The target is an alpha/beta hydrolase fold-3 domain-containing protein from Bdelloidea.

Target sequence: MGESAGGGLSLLTIQNLISRQYAIPRCVVLVSPWTDLSSSGESYIRNRPTDVLIRPEILSWTIEQVLGDNHEQIKRDDPVYSPMFGSFERFPPMYITVGTAEVLEDDSRHVFYKAKQAGVDVTLEEGLHLAHAYPLFYSFYPEARNTLENIKKWIKEKTIH

Starting minibinder sequence: MSLFKQIVEVFSGIDKVFVFTMFIFDLKVHLKSLDYLAKVNPENKEKAEEAAELLKEILEEVEEYLENGDDDEELIEEVVYFFFFRT

Predicted complex (target, then binder):
């Protein structure tokens, strides 16, 4: 299970495993994955008033730290940094969750549509009005617990042979 | 070679600064979420503060590792385990 930036890193790793013809996981679960360092999704503007956790300024600062001194010359939509622009061909079954209140909503939606177009078995669960990575807080409220139960059932279904 | 070792190999090929800066970002956002949850519901305050204290310790260790710049194969494997194999 990959969450937030770890979700993006999980996608990059799987894209690399496939290109090397290595073994891949039987399934992958992504929680609010950060998949587009160019911040091209409309949700970065649409959900700015509703995302109480992630501000655009911290995203920009983090990206500059990651890219280093040459950050203005580096293409942020390069698939090396932004898996949303990479290939999803031959991906394992994928479950994606995201809250509709978060700026990263479209990072998940774009990966979902691109993976679906590539023929991947992909599921997207959007938590209405919920915040970044809400399923991780399952002990705090029922919507988080419900999504976690959906994920558990899905994993069981995808790993039974 | 096991799937875990193959993931470690691929992960080790990614820029160390990229990986650990992104891990630090995730920890800081998670801490902010716990702070918010503690404030909106007093019943959750103690539980949220206990979880936050553990994460703060982890964050400090990772930030020190990144500032010192030393390679640590054990830390890389722990990060891989955290991202790909935790339950």
């Amino acid at each position: 299970m990959g969450e937030s930036a770890g979700g993006g890193l999980s996608l990059l790793t799987i894209q690399n495993l496939i290109s090397r013809q290595y073994a891949i996981p039987r399934c992958v679960v992504l929680v609010s994955p950060w998949t587009d360092l160019s911040s091209s999704g409309e949700s970065y503007i649409r959900n700015r008033p509703t995302d109480v956790l992630i501000r655009p300024e911290i995203l920009s600062w983090t990206i500059e730290q990651v890219l280093g001194d040459n950050h203005e010359q580096i293409k942020r939509d390069d698939p090396v940094y932004s898996p949303m622009f990479g290939s999803f061909e031959r991906f394992p079954p994928m479950y994606i969750t995201v809250g509709t209140a978060e700026v990263l909503e479209d990072d998940s939606r774009h990966v979902f549509y691109k993976a679906k177009q590539a023929g991947v078995d992909v599921t997207l669960e959007e938590g209405l009005h919920l915040a970044h990575a809400y399923p991780l807080f399952y002990s705090f409220y029922p919507e988080a617990r419900n999504t976690l139960e959906n994920i558990k059932k899905w994993i069981k279904e995808k790993t039974i042979h | 070679m096991s799937l875990f070792k193959q993931i470690v190999e691929v992960f080790s090929g990614i820029d160390k600064v990229f990986v650990f800066t992104m891990f630090i970002f995730d920890l800081k956002v998670h801490l902010k979420s716990l702070d918010y949850l503690a404030k909106v519901n007093p019943e959750n305050k103690e539980k949220a503060e206990e979880a936050a204290e553990l994460l703060k310790e982890i964050l400090e260790e990772v930030e020190e590792y990144l500032e010192n710049g030393d390679d640590d194969e054990e830390l890389i494997e722990e990060v891989v385990y955290f991202f790909f194999f935790r339950t």

All structures and binding effects described here were predicted by computation, and none was measured.

## Mutant 1: positions 18, 25 and 26

The first mutant combined p.Phe18Ile, p.Phe25Leu and p.Asp26Ser in the binder's second helix. Phe18 had rested against target Leu9, Leu12, Val66 and Tyr81, and Phe25 against target Trp34, Ile54, Ile58, Leu59 and Thr62. Asp26, though near the like-charged target Glu3, had hydrogen-bonded to Ser4 and the backbone of Ala5 and Gly6.

With these swaps, the binder was predicted to bind more loosely, and the starting sequence remained the working design. No reliable docking emerged. Shrinking both aromatic side chains while disturbing the hydrogen bonds may have removed too much support.

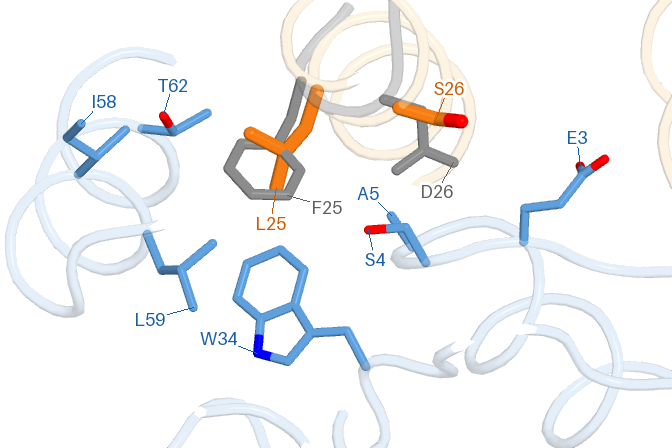
Swaps p.Phe25Leu and p.Asp26Ser near target Glu3, Ser4 and Trp34, with old side chains gray, new ones orange and target residues blue. These views use one predicted model apiece and draw its polar contacts as dashes; the discussion ignores those that don't recur across predictions.

## Mutant 2: positions 25 and 47

Next, p.Phe25Asn was paired with p.Lys47Glu. Phe25 had filled its hydrophobic site, while third-helix Lys47 had touched target Phe140 and hydrogen-bonded to the backbone of Ser139.

In this model, the pair appeared to leave the binder worse at binding, and it was dropped. The binder's placement was again uncertain. Polar asparagine probably suited the greasy site poorly, and glutamate could not donate lysine's hydrogen bond.

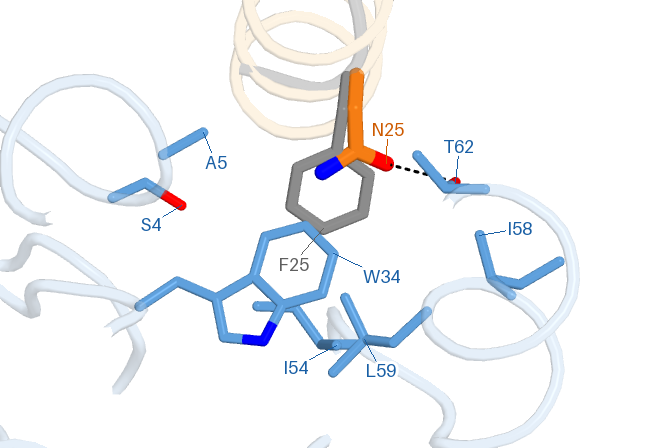
Swap p.Phe25Asn near target Trp34, Ile54 and Leu59.

## Mutant 3: positions 14 and 40

This mutant carried p.Ile14Phe and p.Val40Lys. Ile14, in the loop after the first helix, had only grazed target Thr13, and second-helix Val40 had no lasting target contact.

Affinity was estimated to be higher than the working design's, so both swaps were kept. Phe14 reached target Leu12, while Lys40 stayed clear. Elsewhere, binder Tyr36 met target Val52, and binder Val10 left target Tyr22. The larger ring plausibly covered more hydrophobic surface, though it was not tested alone.

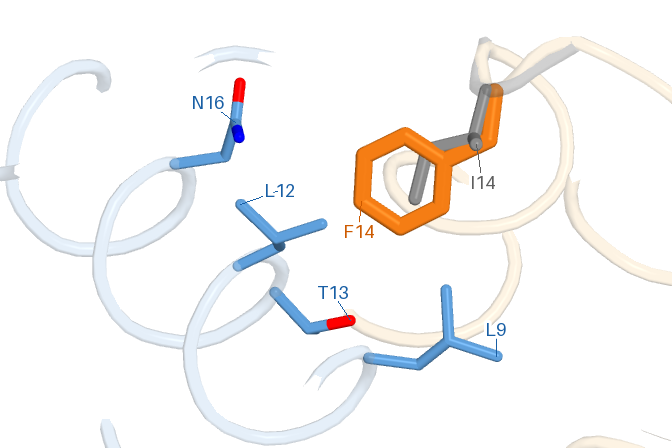
Swap p.Ile14Phe near target Leu9, Leu12 and Asn16.

## Mutant 4: positions 11, 17 and 41

Here p.Phe11Ile, p.Val17Arg and p.Asn41Phe came together. First-helix Phe11 had leaned on target Leu9, second-helix Val17 had brushed target Gln65, and loop residue Asn41 had lacked a steady partner.

Predicted binding got better, and this became the working design. Arg17 hydrogen-bonded to the target's Gln65 backbone, and Phe41 settled against target Phe140 and Tyr141. Ile11 only skimmed Leu9, which binder Phe14 now reached. The added hydrogen bond and aromatic packing may have outweighed contacts lost by binder His30 and Lys32.

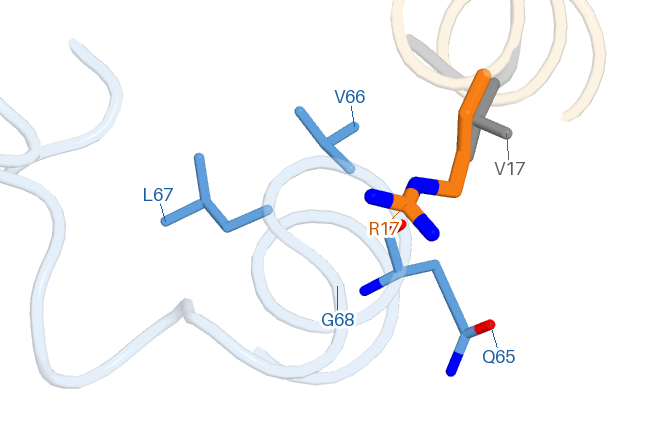
Swap p.Val17Arg near target Gln65 and Val66.

## Mutant 5: positions 25 and 83

The swaps were p.Phe25Tyr and p.Phe83Leu. Phe25 still occupied the site beside target Trp34, and fourth-helix Phe83 had covered target Gly6 and Leu9.

Modelled affinity probably stayed level, and neither swap was retained. Tyr25 kept target Trp34, Leu59 and Thr62 but lost Ile54 and Ile58. Leu83 preserved the old packing and added a backbone hydrogen bond with target Met1. Gains and losses may have cancelled.

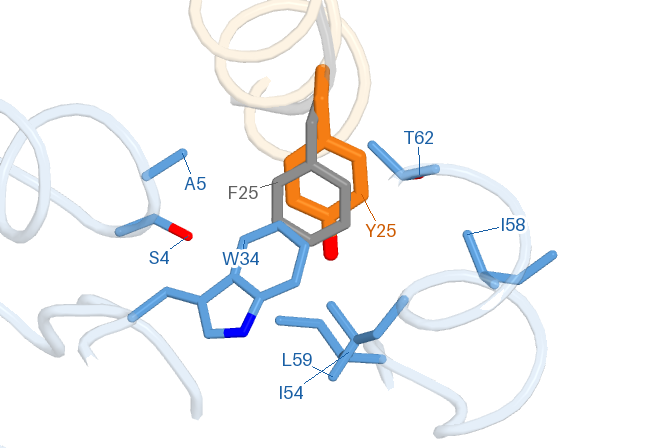
Swap p.Phe25Tyr near target Trp34, Ile54 and Ile58.

## Mutant 6: position 22

The lone swap p.Met22Leu replaced a second-helix residue that had touched target Ala5, Trp34 and Leu37.

With leucine there, the binder was predicted to bind as before, so methionine stayed. Leu22 kept Ala5 but traded the others for target Val66, and neighboring contacts shifted in both directions. A similarly sized hydrophobic side chain apparently served equally well.

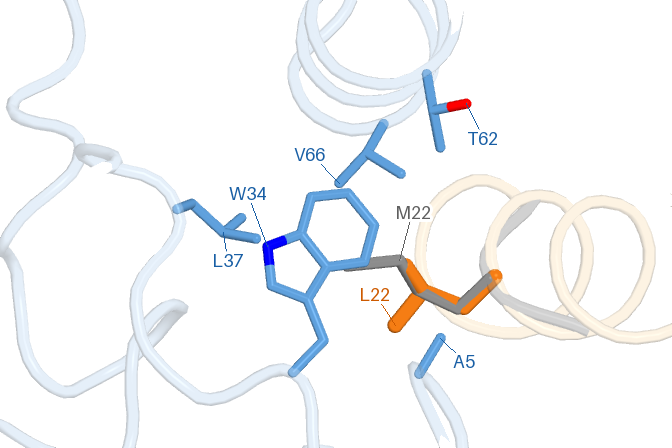
Swap p.Met22Leu near target Ala5, Trp34 and Val66.

## Mutant 7: positions 28 and 44

This mutant joined p.Lys28Arg and p.Asn44Ser. Second-helix Lys28 had grazed target Ile58 and Trp61, and loop residue Asn44 had lain against target Phe140.

The pair appeared to leave modelled binding no better or worse, and it was set aside. Arg28 made no lasting contact, while Ser44 still met Phe140. These conservative swaps probably disturbed little that mattered.

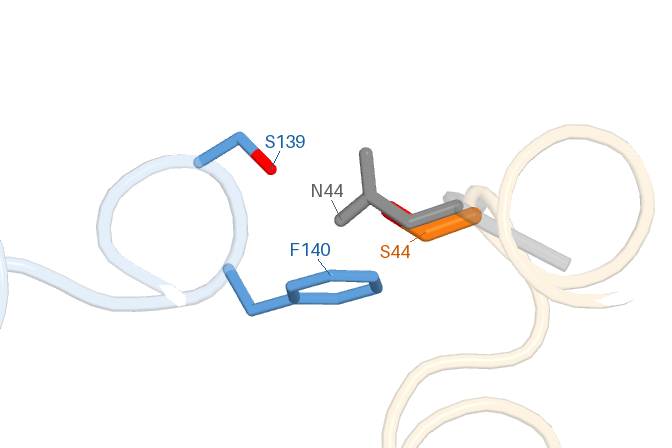
Swap p.Asn44Ser near target Ser139 and Phe140.

## Mutant 8: positions 9, 14 and 25

Next came p.Glu9Asp, p.Phe14Ile and p.Phe25Trp. First-helix Glu9 had formed a salt bridge with target Arg20, and had both hydrogen-bonded to and rested on target Tyr22. Phe14 had covered target Leu9, Leu12 and Asn16, and Phe25 had sat beside target Trp34 and Ile54.

Estimated affinity was lower than the working design's, and the mutant was discarded. Asp9 kept the polar interactions, but Ile14 barely reached Leu9, and both Trp25 and binder Val29 lost Ile54. Poorer hydrophobic packing seemed the likeliest cause.

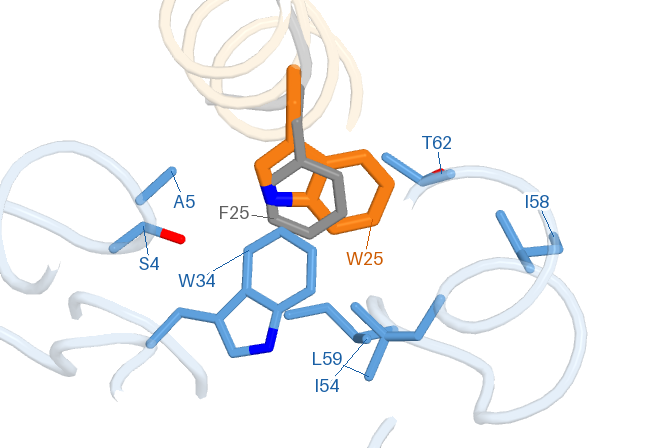
Swap p.Phe25Trp near target Trp34, Ile54 and Leu59.

## Mutant 9: positions 25, 32 and 48

The swaps were p.Phe25Leu, p.Lys32Ile and p.Ala48Asp. Phe25 had spanned its hydrophobic site, second-helix Lys32 had brushed target Leu53, and third-helix Ala48 had nestled against target Phe140.

Predicted binding got worse, leaving the working design unchanged. Ile32 gained firmer contact with Leu53, but Leu25 retained only target Trp34 and Thr62, and Asp48 hardly touched Phe140. An underfilled site and a carboxylate beside an aromatic ring could each have contributed.

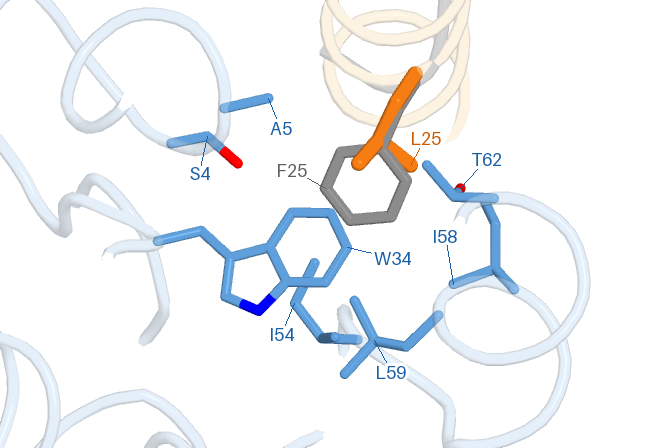
Swap p.Phe25Leu near target Trp34, Ile58 and Thr62.

## Mutant 10: positions 9 and 44

Here p.Glu9Lys accompanied p.Asn44Ala. Glu9 had engaged target Arg20 and Tyr22, and Asn44 had touched target Phe140.

Computed affinity probably held level, and the pair was not kept. Lys9 lost the salt bridge but still hydrogen-bonded to Tyr22, and Ala44 stayed against Phe140. Tolerance of a charge reversal suggested that the bridge contributed little, although new packing, including binder Ile24 on target Trp61, may have compensated.

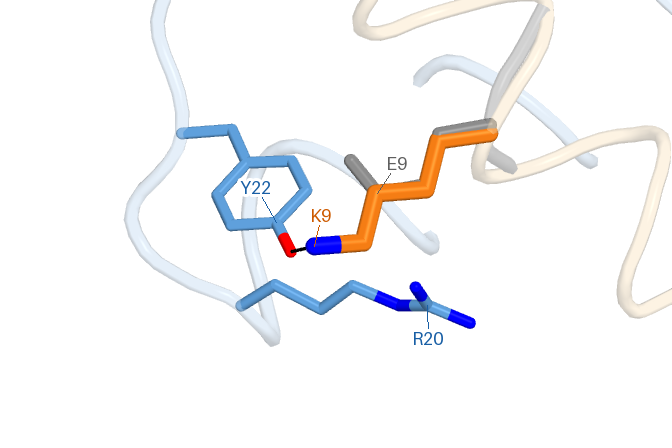
Swap p.Glu9Lys near target Arg20 and Tyr22.

## Mutant 11: positions 9 and 82

This mutant carried p.Glu9Gln and p.Phe82Leu. Glu9 again began paired with target Arg20 and Tyr22, while fourth-helix Phe82 had no steady target partner.

The binder was predicted to bind as before, so nothing was carried forward. Gln9 merely brushed Tyr22, Leu82 stayed away from the target, and binder Phe84 gained a backbone hydrogen bond with target Met1. The salt bridge again looked dispensable.

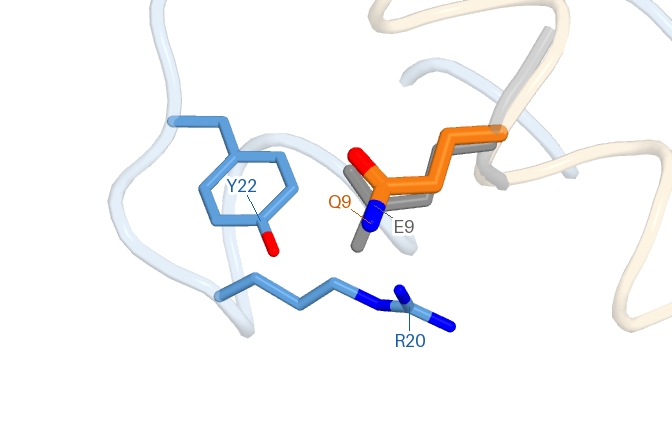
Swap p.Glu9Gln near target Arg20 and Tyr22.

## Mutant 12: positions 82 and 83

The neighboring swaps p.Phe82Glu and p.Phe83Leu altered the fourth helix. Phe82 had made no lasting contact, whereas Phe83 had rested on target Gly6 and Leu9.

In the model, they appeared to leave the binder better at binding, and both entered the working design. Glu82 grazed target Met1, and Leu83 added a backbone hydrogen bond to Met1 while preserving the packing. Binder Leu3, Ile7 and Ser33 also gained contacts. Leu83 had brought no net gain alongside Tyr25, so either Tyr25 had masked its benefit or Glu82 mattered here.

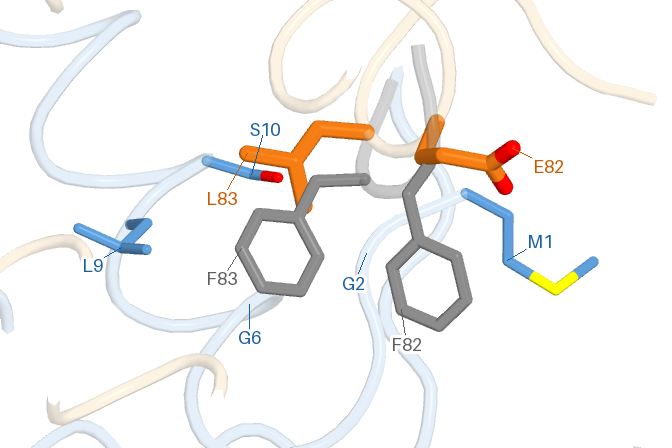
Swaps p.Phe82Glu and p.Phe83Leu near target Met1, Gly6 and Leu9.

## Mutant 13: positions 7 and 23

Next were p.Ile7Leu and p.Phe23Ala. First-helix Ile7 had touched target Thr13 and Leu17, and second-helix Phe23 had no stable target contact.

Affinity was estimated to be close to the working design's, which was retained. Leu7 kept only Leu17, and Ala23 also lacked a partner. Binder Ile11 took up Thr13, perhaps making good the loss.

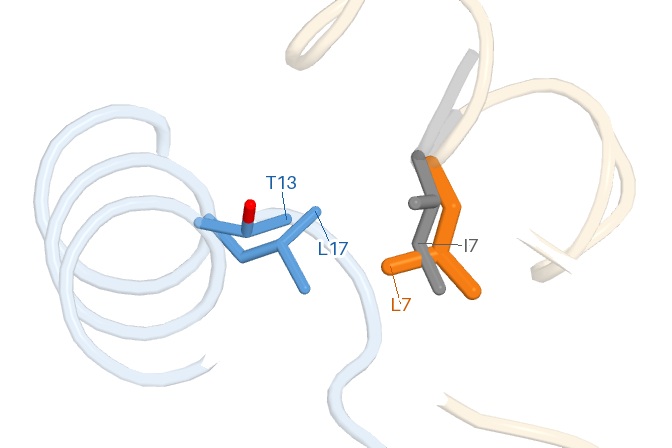
Swap p.Ile7Leu near target Thr13 and Leu17.

## Mutant 14: positions 14 and 83

This mutant paired p.Phe14Leu with p.Leu83Lys. Phe14 had covered target Leu9, Leu12 and Asn16. Leu83 had contacted target Gly6 and Leu9 and bonded to the Met1 backbone.

Predicted binding got worse, and both swaps were dropped. Leu14 only skimmed Leu9. Lys83 formed a salt bridge with target Glu3 but lost Leu9 and the Met1 bond. The new charge pair apparently could not repay the lost packing.

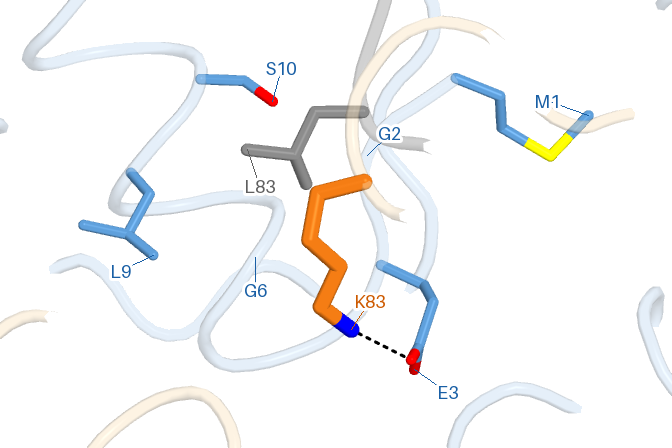
Swap p.Leu83Lys near target Met1, Glu3 and Leu9.

## Mutant 15: position 9

This time p.Glu9Asp was tested alone, shortening the side chain that had engaged target Arg20 and Tyr22.

Modelled affinity probably stayed level, and glutamate remained. Asp9 kept the salt bridge and hydrogen bond but no longer lay against Tyr22, and binder Phe14 left target Leu9. The result suggested that mutant 8 had suffered from its swaps at 14 or 25.

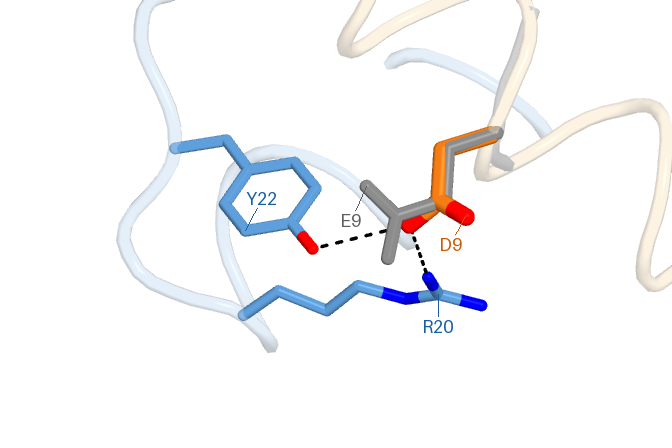
Swap p.Glu9Asp near target Arg20 and Tyr22.

## Mutant 16: positions 28, 41 and 86

The swaps were p.Lys28Leu, p.Phe41Ala and p.Arg86Phe. Lys28 had by now settled against target Ile58, Phe41 had lain on target Phe140, and Arg86, near the binder's C-terminus, had brushed target Met1.

The binder was predicted to bind more loosely, so the working design stood. Leu28 scarcely reached Ile58, Ala41 and Phe86 had no steady partners, and binder Phe84 lost target Ile14 and Pro25. Losing the ring at 41 was one plausible cause among several.

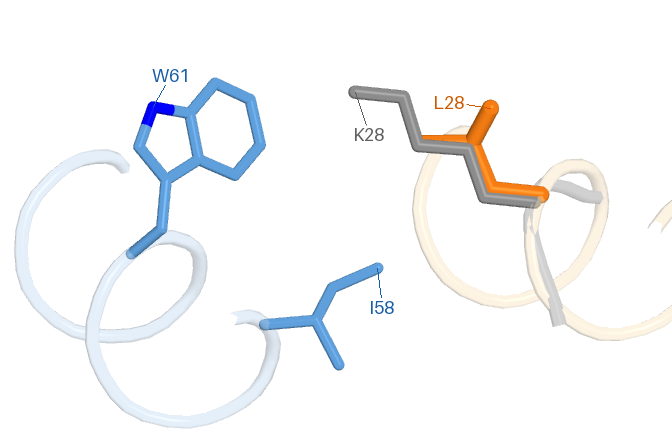
Swap p.Lys28Leu near target Ile58 and Trp61.

## Mutant 17: position 23

The single swap p.Phe23Met replaced a second-helix residue without any lasting target contact.

In this model, it appeared to leave the binder better at binding, and it was kept. Met23 had no steady partner either, so the contacts did not explain the gain.

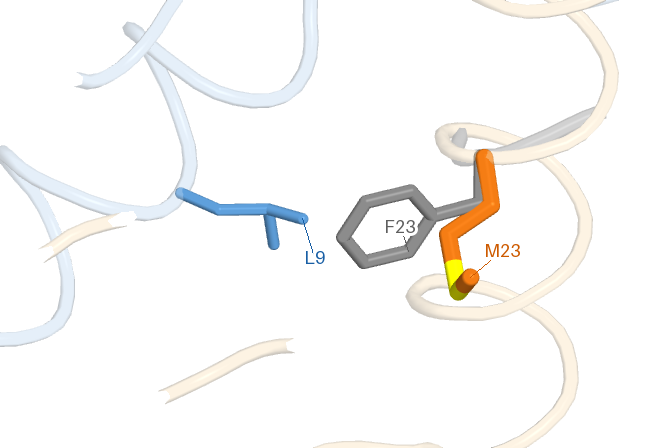
Swap p.Phe23Met with target Leu9.

## What the target favors

Mutant 17 was the best design overall, predicted to bind far better than the start, with a confidently modelled interface. It carried p.Phe11Ile, p.Ile14Phe, p.Val17Arg, p.Phe23Met, p.Val40Lys, p.Asn41Phe, p.Phe82Glu and p.Phe83Leu.

Final sequence: MSLFKQIVEVISGFDKRFVFTMMIFDLKVHLKSLDYLAKKFPENKEKAEEAAELLKEILEEVEEYLENGDDDEELIEEVVYELFFRT

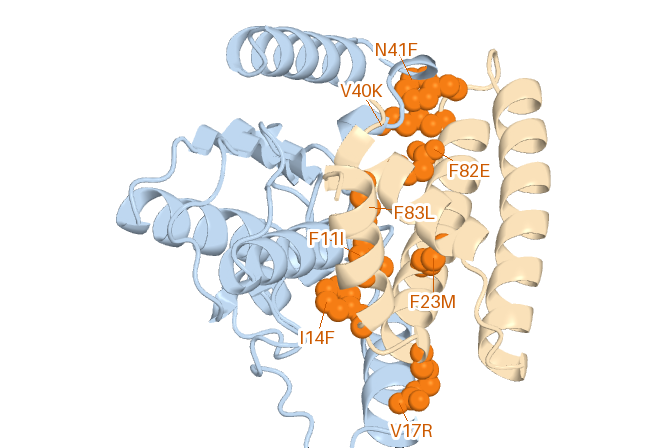
The final complex, with the target pale blue, the binder pale orange and side chains that differ from the start as orange spheres.

The predictions favored broad hydrophobic coverage, although most swaps were tested in groups. Binder Phe14 and Phe18 covered target Leu9 and Leu12, Phe25 filled the site around target Trp34 and Ile54, and Phe41 met target Phe140 and Tyr141. Binder Leu3, Val10 and Phe84 supplied further packing. Hydrogen bonds from binder Arg17, Asp26 and the Leu83 backbone complemented this surface, and methionine was preferred at 23 for unclear reasons.

Binder position 9 accepted acidic, basic or neutral polar residues, 22 accepted leucine, and 44 accepted small side chains. The predictions argued against mutants that shrank the rings at 14, 18, 25 or 41, put tryptophan at 25, or placed a charge at 48 or 83, where nonpolar side chains had fitted against the target.